User: A glutamate on a short helix, next to a proline, marks this site on a bacterial alpha-galactosidase/6-phospho-beta-glucosidase of glycosyl hydrolase family 4.

Target sequence: MTKFSVVVAGGGSTFTPGIVLMLLVNQDRFPLRALKFYDNDGARQEVIAEACKVILKEKAPDIAFSYTTDPEVAFSDVDFVMAHIRVGKYPMRETG

Starting nanobody: QVQLVESGGGLVQAGGTLKLSCAASGSTDSINIMAWYRQAPGKQRELVASILSTGLRNYADSVKGRFTISKDNAENTLYLRMNSLKPEDTAVYYCKATAIIFMRVYHYWGQGTQVTVSS

Here is the predicted structure of the unmutated complex.
Amino acid sequence: MTKFSVVVAGGGSTFTPGIVLMLLVNQDRFPLRALKFYDNDGARQEVIAEACKVILKEKAPDIAFSYTTDPEVAFSDVDFVMAHIRVGKYPMRETG
Amino acid sequence: QVQLVESGGGLVQAGGTLKLSCAASGSTDSINIMAWYRQAPGKQRELVASILSTGLRNYADSVKGRFTISKDNAENTLYLRMNSLKPEDTAVYYCKATAIIFMRVYHYWGQGTQVTVSS
Repeated sequence: MTKFSVVVAGGGSTFTPGIVLMLLVNQDRFPLRALKFYDNDGARQEVIAEACKVILKEKAPDIAFSYTTDPEVAFSDVDFVMAHIRVGKYPMRETG
Repeated sequence: QVQLVESGGGLVQAGGTLKLSCAASGSTDSINIMAWYRQAPGKQRELVASILSTGLRNYADSVKGRFTISKDNAENTLYLRMNSLKPEDTAVYYCKATAIIFMRVYHYWGQGTQVTVSS
């Protein structure tokens, strides 16, 4: 089964822990090899990311977890972007 | 599908200047990030600089103050202006684009252009 790499955009958001729990519940249909957080606010993201790291180490230790404020690092070697934020506002609309 | 074609490489003496271009074609409206990477013989490919569609730029420490990344949106062309070139800048330089389409992330690479800096 192919395992996916996902970046959560807006990793410093209070909604991010809920996204992580949703991904963990759905691993049978959406298996993960890696999960990253991306946010331009490093201090806010660190608080959320370190809490999520503890949960991931206990519940899904085979998933590689990291977080970054660098967009090129964040979006390298990932298959999907997930978030509550402007994912649906990226410019695919100019081609429609 | 996005196609990337690099150009502008060549042989230059240390201290010199060179400007690389990367022409992007195809479905370019979905590109969110473009970047330059380089790979010297026997070494791993390394990030040199990146630019977001918002204009935010980032540089590797080894090139800060010497290299400038820019993008011409009308021409869909990424540039790297390299000043004060050193022999350690010798590498194949690659253009990379990252696109997000319906939450899927796609990566595209050019074939590379050689930069050789002689002492």

How do they meet?

Model: That glutamate, target E72, forms a salt bridge with binder K96 and a hydrogen bond with binder Y37. The binder's CDR3 pairs backbone to backbone with target D79 and V81, while hydrophobic side chains cover target P71 and F75. Numbering is sequential, not an antibody scheme. Every structure and binding verdict here is computed, not measured.

User: Each round mutates the reference, the best binder so far. First come I to V at position 33, I to T at 100 and R to N at 104. Binder I33 touches target P71 and F75, I100 touches target F75 and V81, and R104 lies against target F80. Does binding go up, down or stay flat?

Model: Far down, in the prediction. No reliable pose emerges. Trimming the hydrophobic cover over target F75 may contribute, but the mutations can't be separated. The starting design remains the reference.

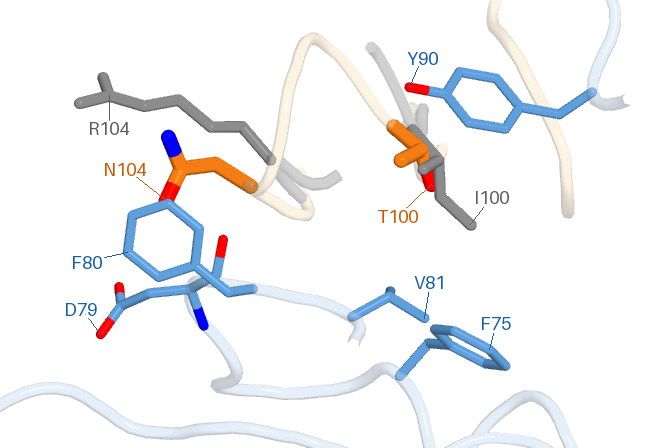
Binder I to T at 100 and R to N at 104 are overlaid on the earlier pose near target F75, F80 and V81, with old side chains gray, new ones orange and target residues blue. Each close-up shows one of several predicted models, with close polar atoms joined by dashes; the text goes by what most predictions agree on, which may be fewer bonds.

User: True or false: L to S at position 52, N to S at 58 and M to G at 103 would boost affinity. Binder L52 rests on target P71, N58 grazes target D70 and P71, and M103 bonds backbone to backbone with target V81.

Model: True, predicted affinity rises, and this becomes the reference. Binder S52 has no steady contact, S58 grazes target D70, and G103 keeps the backbone bond. The pose shifts: binder I33 reaches target E72 and binder L56 reaches target P71, while binder V105 leaves target V81. Smaller side chains may let the binder settle differently.

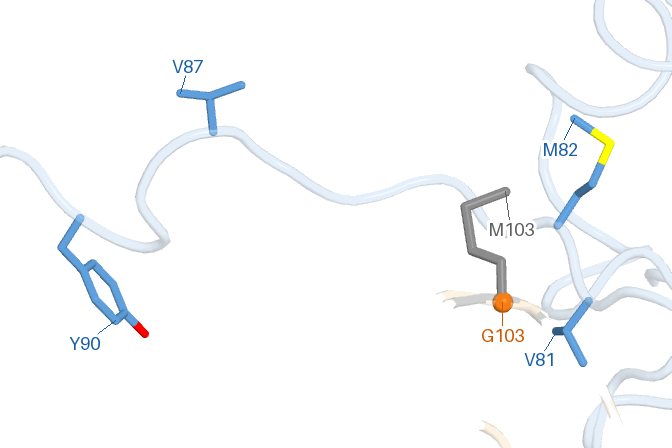
Binder M to G at 103 appears with target V81, M82, V87 and Y90.

User: Tag this as better, worse or tie: N to Y at position 32, T to S at 98 and R to H at 104. Binder N32 has no steady partner, T98 brushes target F75, and R104 contacts target F80.

Model: Predicted to be much worse, with no dependable pose. Histidine may lack arginine's reach along target F80, though either other mutation could be responsible.

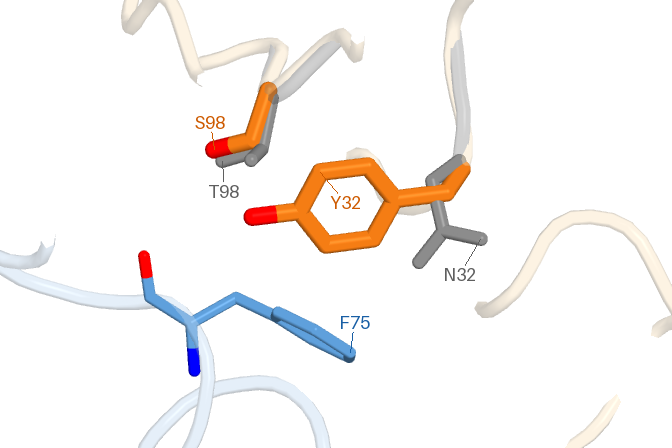
Binder N to Y at 32 and T to S at 98 are overlaid on the earlier pose beside target F75.

User: I'm thinking about S to T at position 50, L to G at 56 and G to A at 103. These currently meet target E72, P71 and the V81 backbone, respectively. Worth it?

Model: Probably not; binding is predicted to fall. Binder T50 and A103 keep those contacts, but G56 loses target P71, and binder I33 leaves target E72. Removing leucine from the proline ring is a plausible cost.

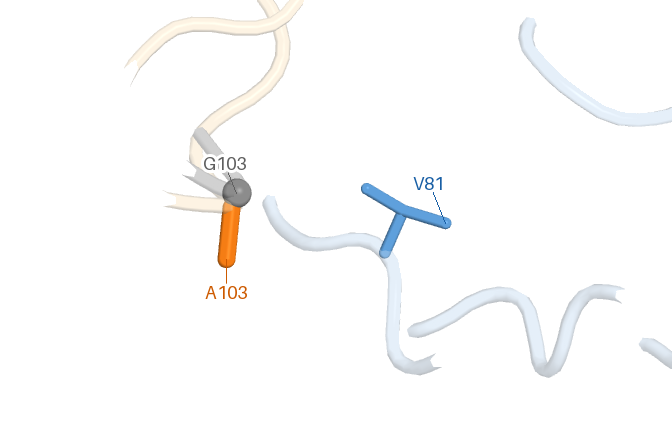
Binder G to A at 103 is shown beside target V81.

User: Up, down or flat for S to N at position 50, R to Q at 104 and H to W at 107? Binder S50 touches target E72, and R104 touches target F80. Binder H107 hydrogen-bonds to the backbone of target F75 and D77 and rests against target S76.

Model: Predicted binding goes sharply down. Without a credible pose, crowding around target E72 or S76 is only a guess.

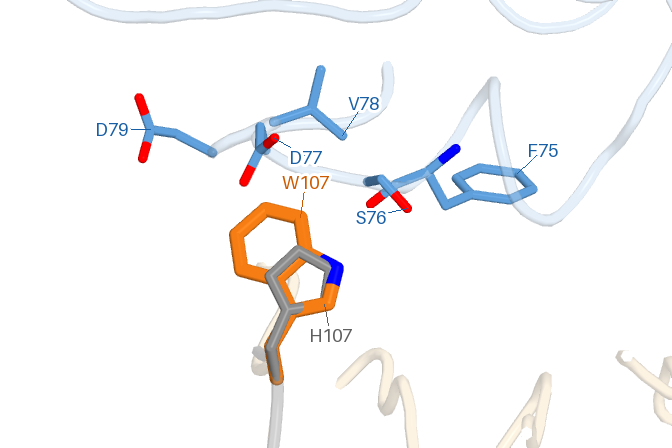
Binder H to W at 107 is overlaid on the earlier pose near target F75, S76 and D77.

User: True or false: G to Y at position 103 and R to W at 104 would raise affinity. The old residues meet the target's V81 backbone and F80, respectively.

Model: False; computed affinity goes down. Binder Y103 keeps the backbone bond and W104 still lies against target F80, so the contacts don't explain the drop.

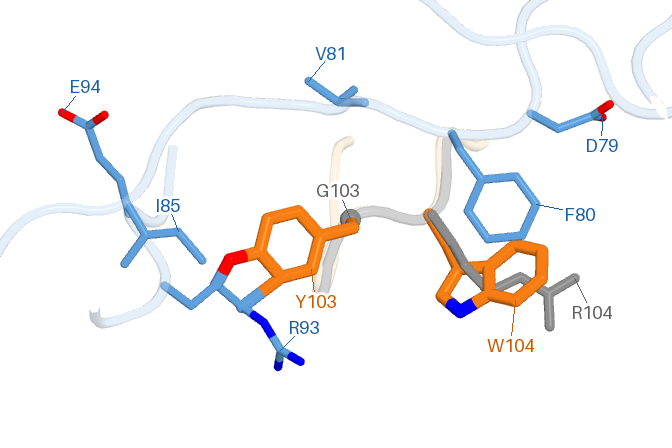
Binder G to Y at 103 and R to W at 104 appear with target D79, F80 and V81.

User: Better, worse or tie for S to P at position 50 and V to I at 105? Binder S50 touches target E72. Binder V105 nestles against target V78, D79 and F80, with a backbone bond to that aspartate.

Model: Far worse, by prediction, and no pose is trustworthy. Proline could distort the binder's strand, or isoleucine could overfill a snug spot.

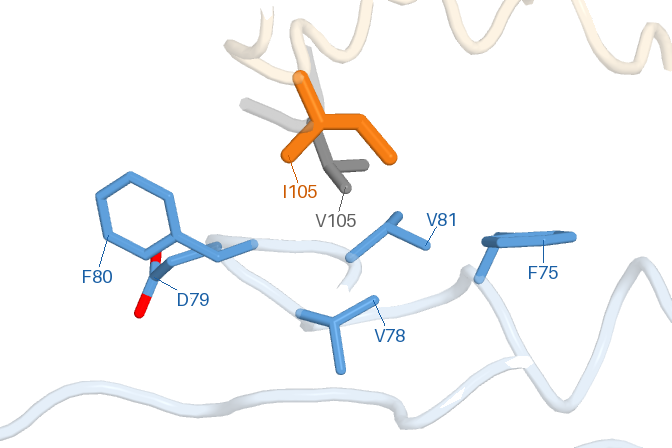
Binder V to I at 105 is overlaid on the earlier pose among target V78, D79 and F80.

User: Is it worth trying K to H at position 96 with I to V at 100? Binder K96 makes the salt bridge to target E72 and a hydrogen bond to target S76, while I100 covers target F75 and V81.

Model: Probably not; a large fall in binding is predicted, with no convincing pose. Histidine is shorter than lysine and mostly neutral, so losing the salt bridge is a likely cause, though this round doesn't isolate it.

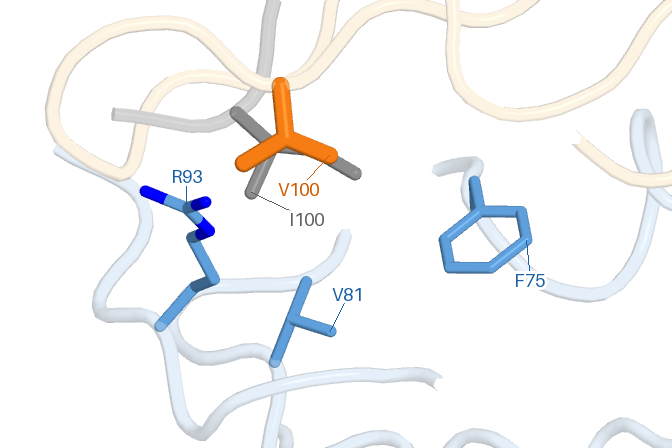
Binder I to V at 100 is shown with target F75, V81 and R93.

User: Next are N to V at position 32, I to S at 100, G to W at 103 and H to Y at 107. Binder N32 lacks a steady contact, I100 covers target F75 and V81, G103 bonds to target V81, and H107 meets target F75, S76 and D77. Up, down or flat?

Model: Down, as modelled. Binder V32 stays unengaged, W103 adds target F80, and V105 regains target V81. Binder Y107 adds packing against target F75 and a bond to the target's V78 backbone. But binder S100 only grazes target V81, and binder K96 loses its bond to target S76. Those losses may outweigh the additions.

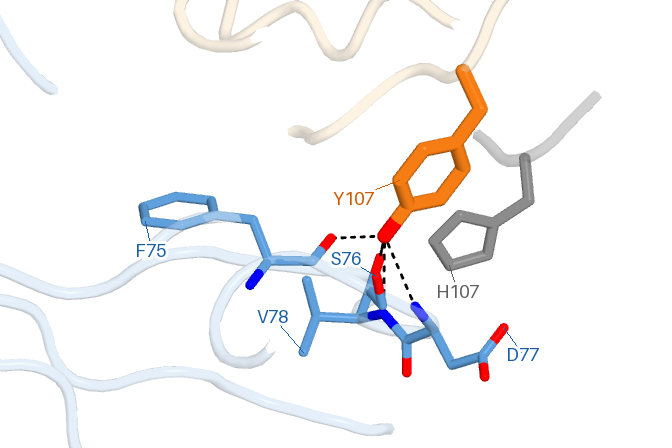
Binder H to Y at 107 appears with target F75, S76, D77 and V78.

User: True or false: affinity would improve with S to F at position 52, I to V at 100, G to M at 103 and V to L at 105. Binder S52 has no steady partner, I100 touches target F75 and V81, G103 bonds to target V81, and V105 lies along target V78 to F80.

Model: False; predicted affinity drops steeply, and the pose is unresolved. A larger residue at binder 105 might disturb the backbone pairing, but the other mutations cloud that reading.

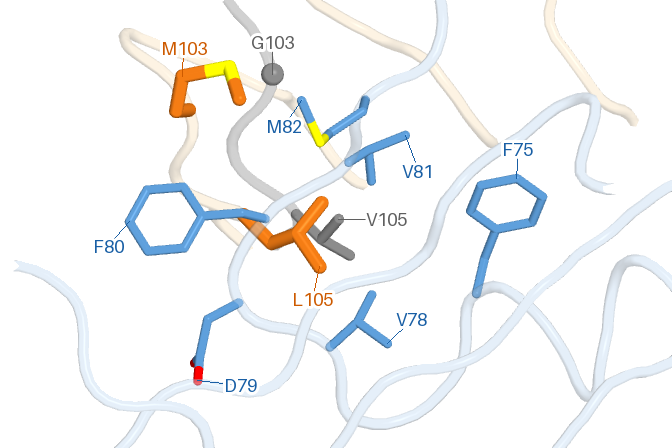
Binder V to L at 105 and G to M at 103 appear along target V78 to M82.

User: How would you tag I to Y at position 33, T to I at 98, I to F at 100 and V to F at 105? Binder I33 touches target P71 and E72, T98 brushes target F75, I100 covers target F75 and V81, and V105 meets target V78 to F80.

Model: Worse, by a wide predicted margin. No reliable pose appears, perhaps because the aromatic rings cannot fit where smaller side chains already touch the target. The reference still comes from the second round.

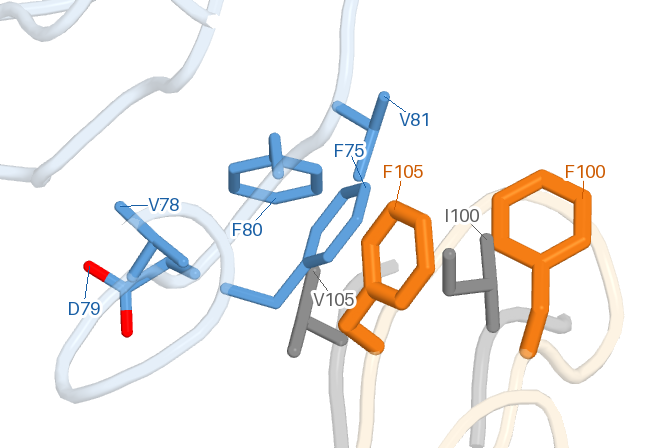
Binder V to F at 105 and I to F at 100 are overlaid on the earlier pose near target F75, F80 and V81.

User: What about S to W at position 53 with I to V at 100? Binder S53 has no steady contact, and I100 covers target F75 and V81. Worth it?

Model: Probably, yes. A gain in binding is predicted, and both mutations enter the reference. Binder W53 lies against target Y38, P71, F75, V87, G88 and Y90, and hydrogen-bonds to the backbone of target R86. Binder V100 keeps its partners, N32 gains target V87, and S52 gains target P71. Tryptophan plausibly fills an unused, largely hydrophobic pocket, though it isn't tested alone.

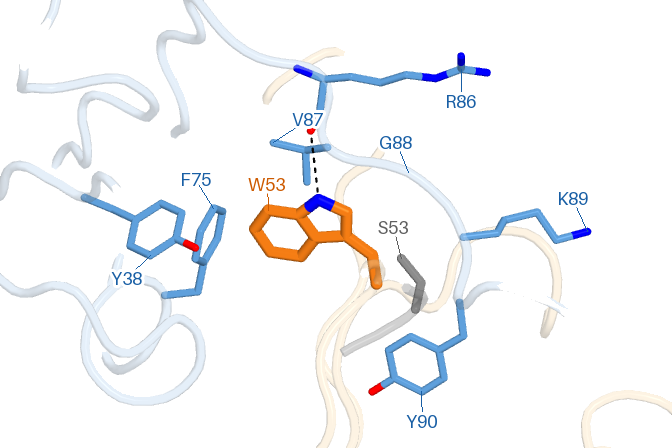
Binder S to W at 53 appears among target Y38, F75, R86, V87 and Y90, with the old binder overlaid on the variant's pose.

User: Up, down or flat for D to S at position 29, F to N at 102, G to A at 103 and H to T at 107? Binder D29 now forms a salt bridge with target K89, F102 has no steady partner, G103 bonds to target V81, and H107 meets target F75, S76 and D77.

Model: Up, in the prediction, making this the reference. The pose shifts and binder A103 keeps the backbone bond, while binder S29, N102 and T107 have no steady contacts. That leaves the gain unexplained, but suggests the old contacts at 29 and 107 are dispensable here.

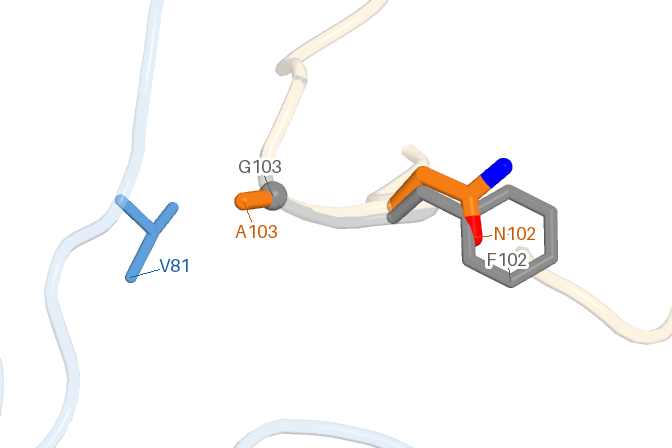
Binder G to A at 103 and F to N at 102 are shown with target V81.

User: True or false: S to N at position 29, K to S at 96, T to N at 98 and A to G at 103 would boost affinity. Binder S29 is unengaged, K96 holds target E72 and S76, T98 grazes target E72 and F75, and A103 bonds to target V81.

Model: False; expected affinity falls a long way. In a different pose, binder N29 brushes the target's G96, N98 rests on target F75, and G103 keeps its bond. Binder S96 has no steady contact, again suggesting that target E72 needs a positive partner.

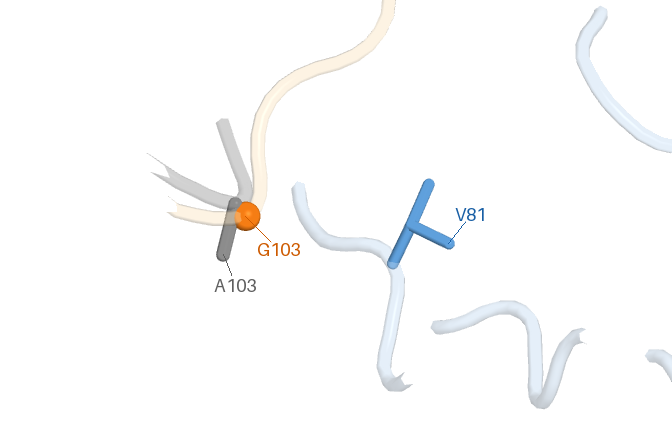
Binder A to G at 103 is shown beside target V81.

User: Better, worse or tie for S to D at position 29, I to L at 31, S to P at 52 and L to I at 56? Binder S29 and I31 lack steady contacts, while S52 and L56 touch target P71.

Model: A predicted tie, so the reference stands. Binder D29 and L31 remain unengaged, P52 keeps target P71, and I56 loses it. That loss may be minor here, or offset by the other mutations.

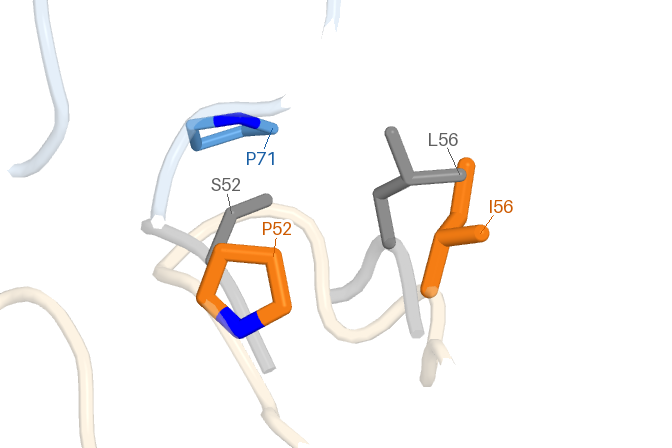
Binder S to P at 52 and L to I at 56 appear beside target P71.

User: Would I to W at position 33, K to L at 96 and V to M at 100 be worthwhile? Binder I33 touches target P71, E72 and F75, K96 holds target E72 and S76, and V100 covers target F75 and V81.

Model: Probably not; binding is predicted to fall heavily, with no dependable pose. Leucine cannot balance the glutamate's charge, and tryptophan may crowd the helix.

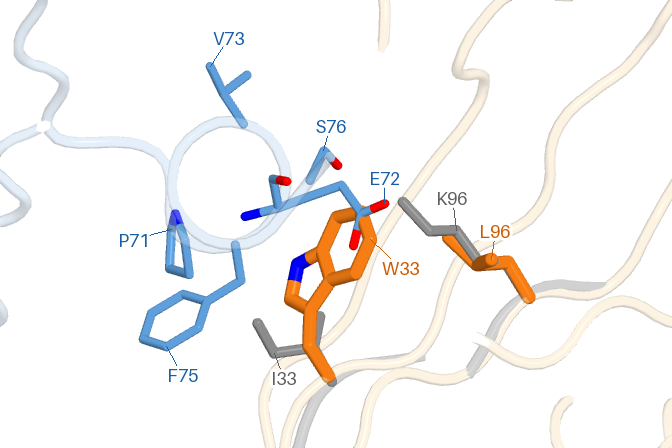
Binder I to W at 33 and K to L at 96 are overlaid on the earlier pose near target P71, E72, F75 and S76.

User: Which design is best overall, and what does this target want?

Model: The best comes from round thirteen: QVQLVESGGGLVQAGGTLKLSCAASGSTSSINIMAWYRQAPGKQRELVASISWTGLRSYADSVKGRFTISKDNAENTLYLRMNSLKPEDTAVYYCKATAVINARVYTYWGQGTQVTVSS

It differs from the start by S29, S52, W53, S58, V100, N102, A103 and T107. Its predicted binding is far better, with moderate confidence in the modelled interface.

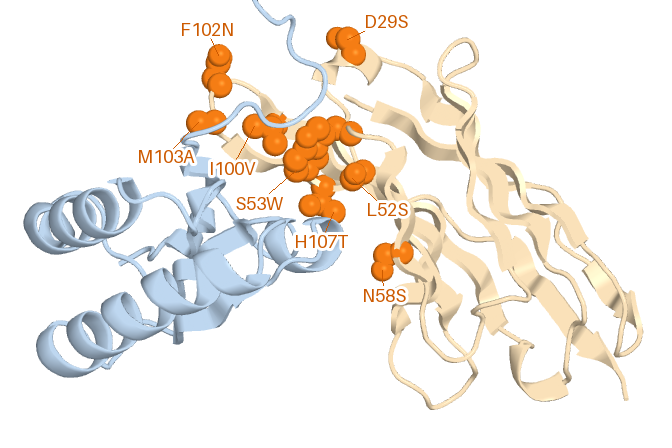
The whole final complex shows the target in pale blue and the binder in pale orange, with side chains that differ from the start as orange spheres.

The predictions favor lysine at binder 96 to pair with target E72, supported by binder Y37 and a small serine at 50. Over target P71, F75 and V81, they favor branched hydrophobic side chains: isoleucine at binder 33 and valine or isoleucine at 100. Bulk suits binder 53, where tryptophan reaches target Y38 and the loop around target V87.

Along target D79 to V81, they favor backbone pairing, with glycine or alanine at binder 103, arginine at 104 and valine at 105. They disfavor variants that remove the lysine, replace that arginine, make position 100 polar or enlarge 33 or 105. Since every round combines mutations, each of these preferences remains an inference.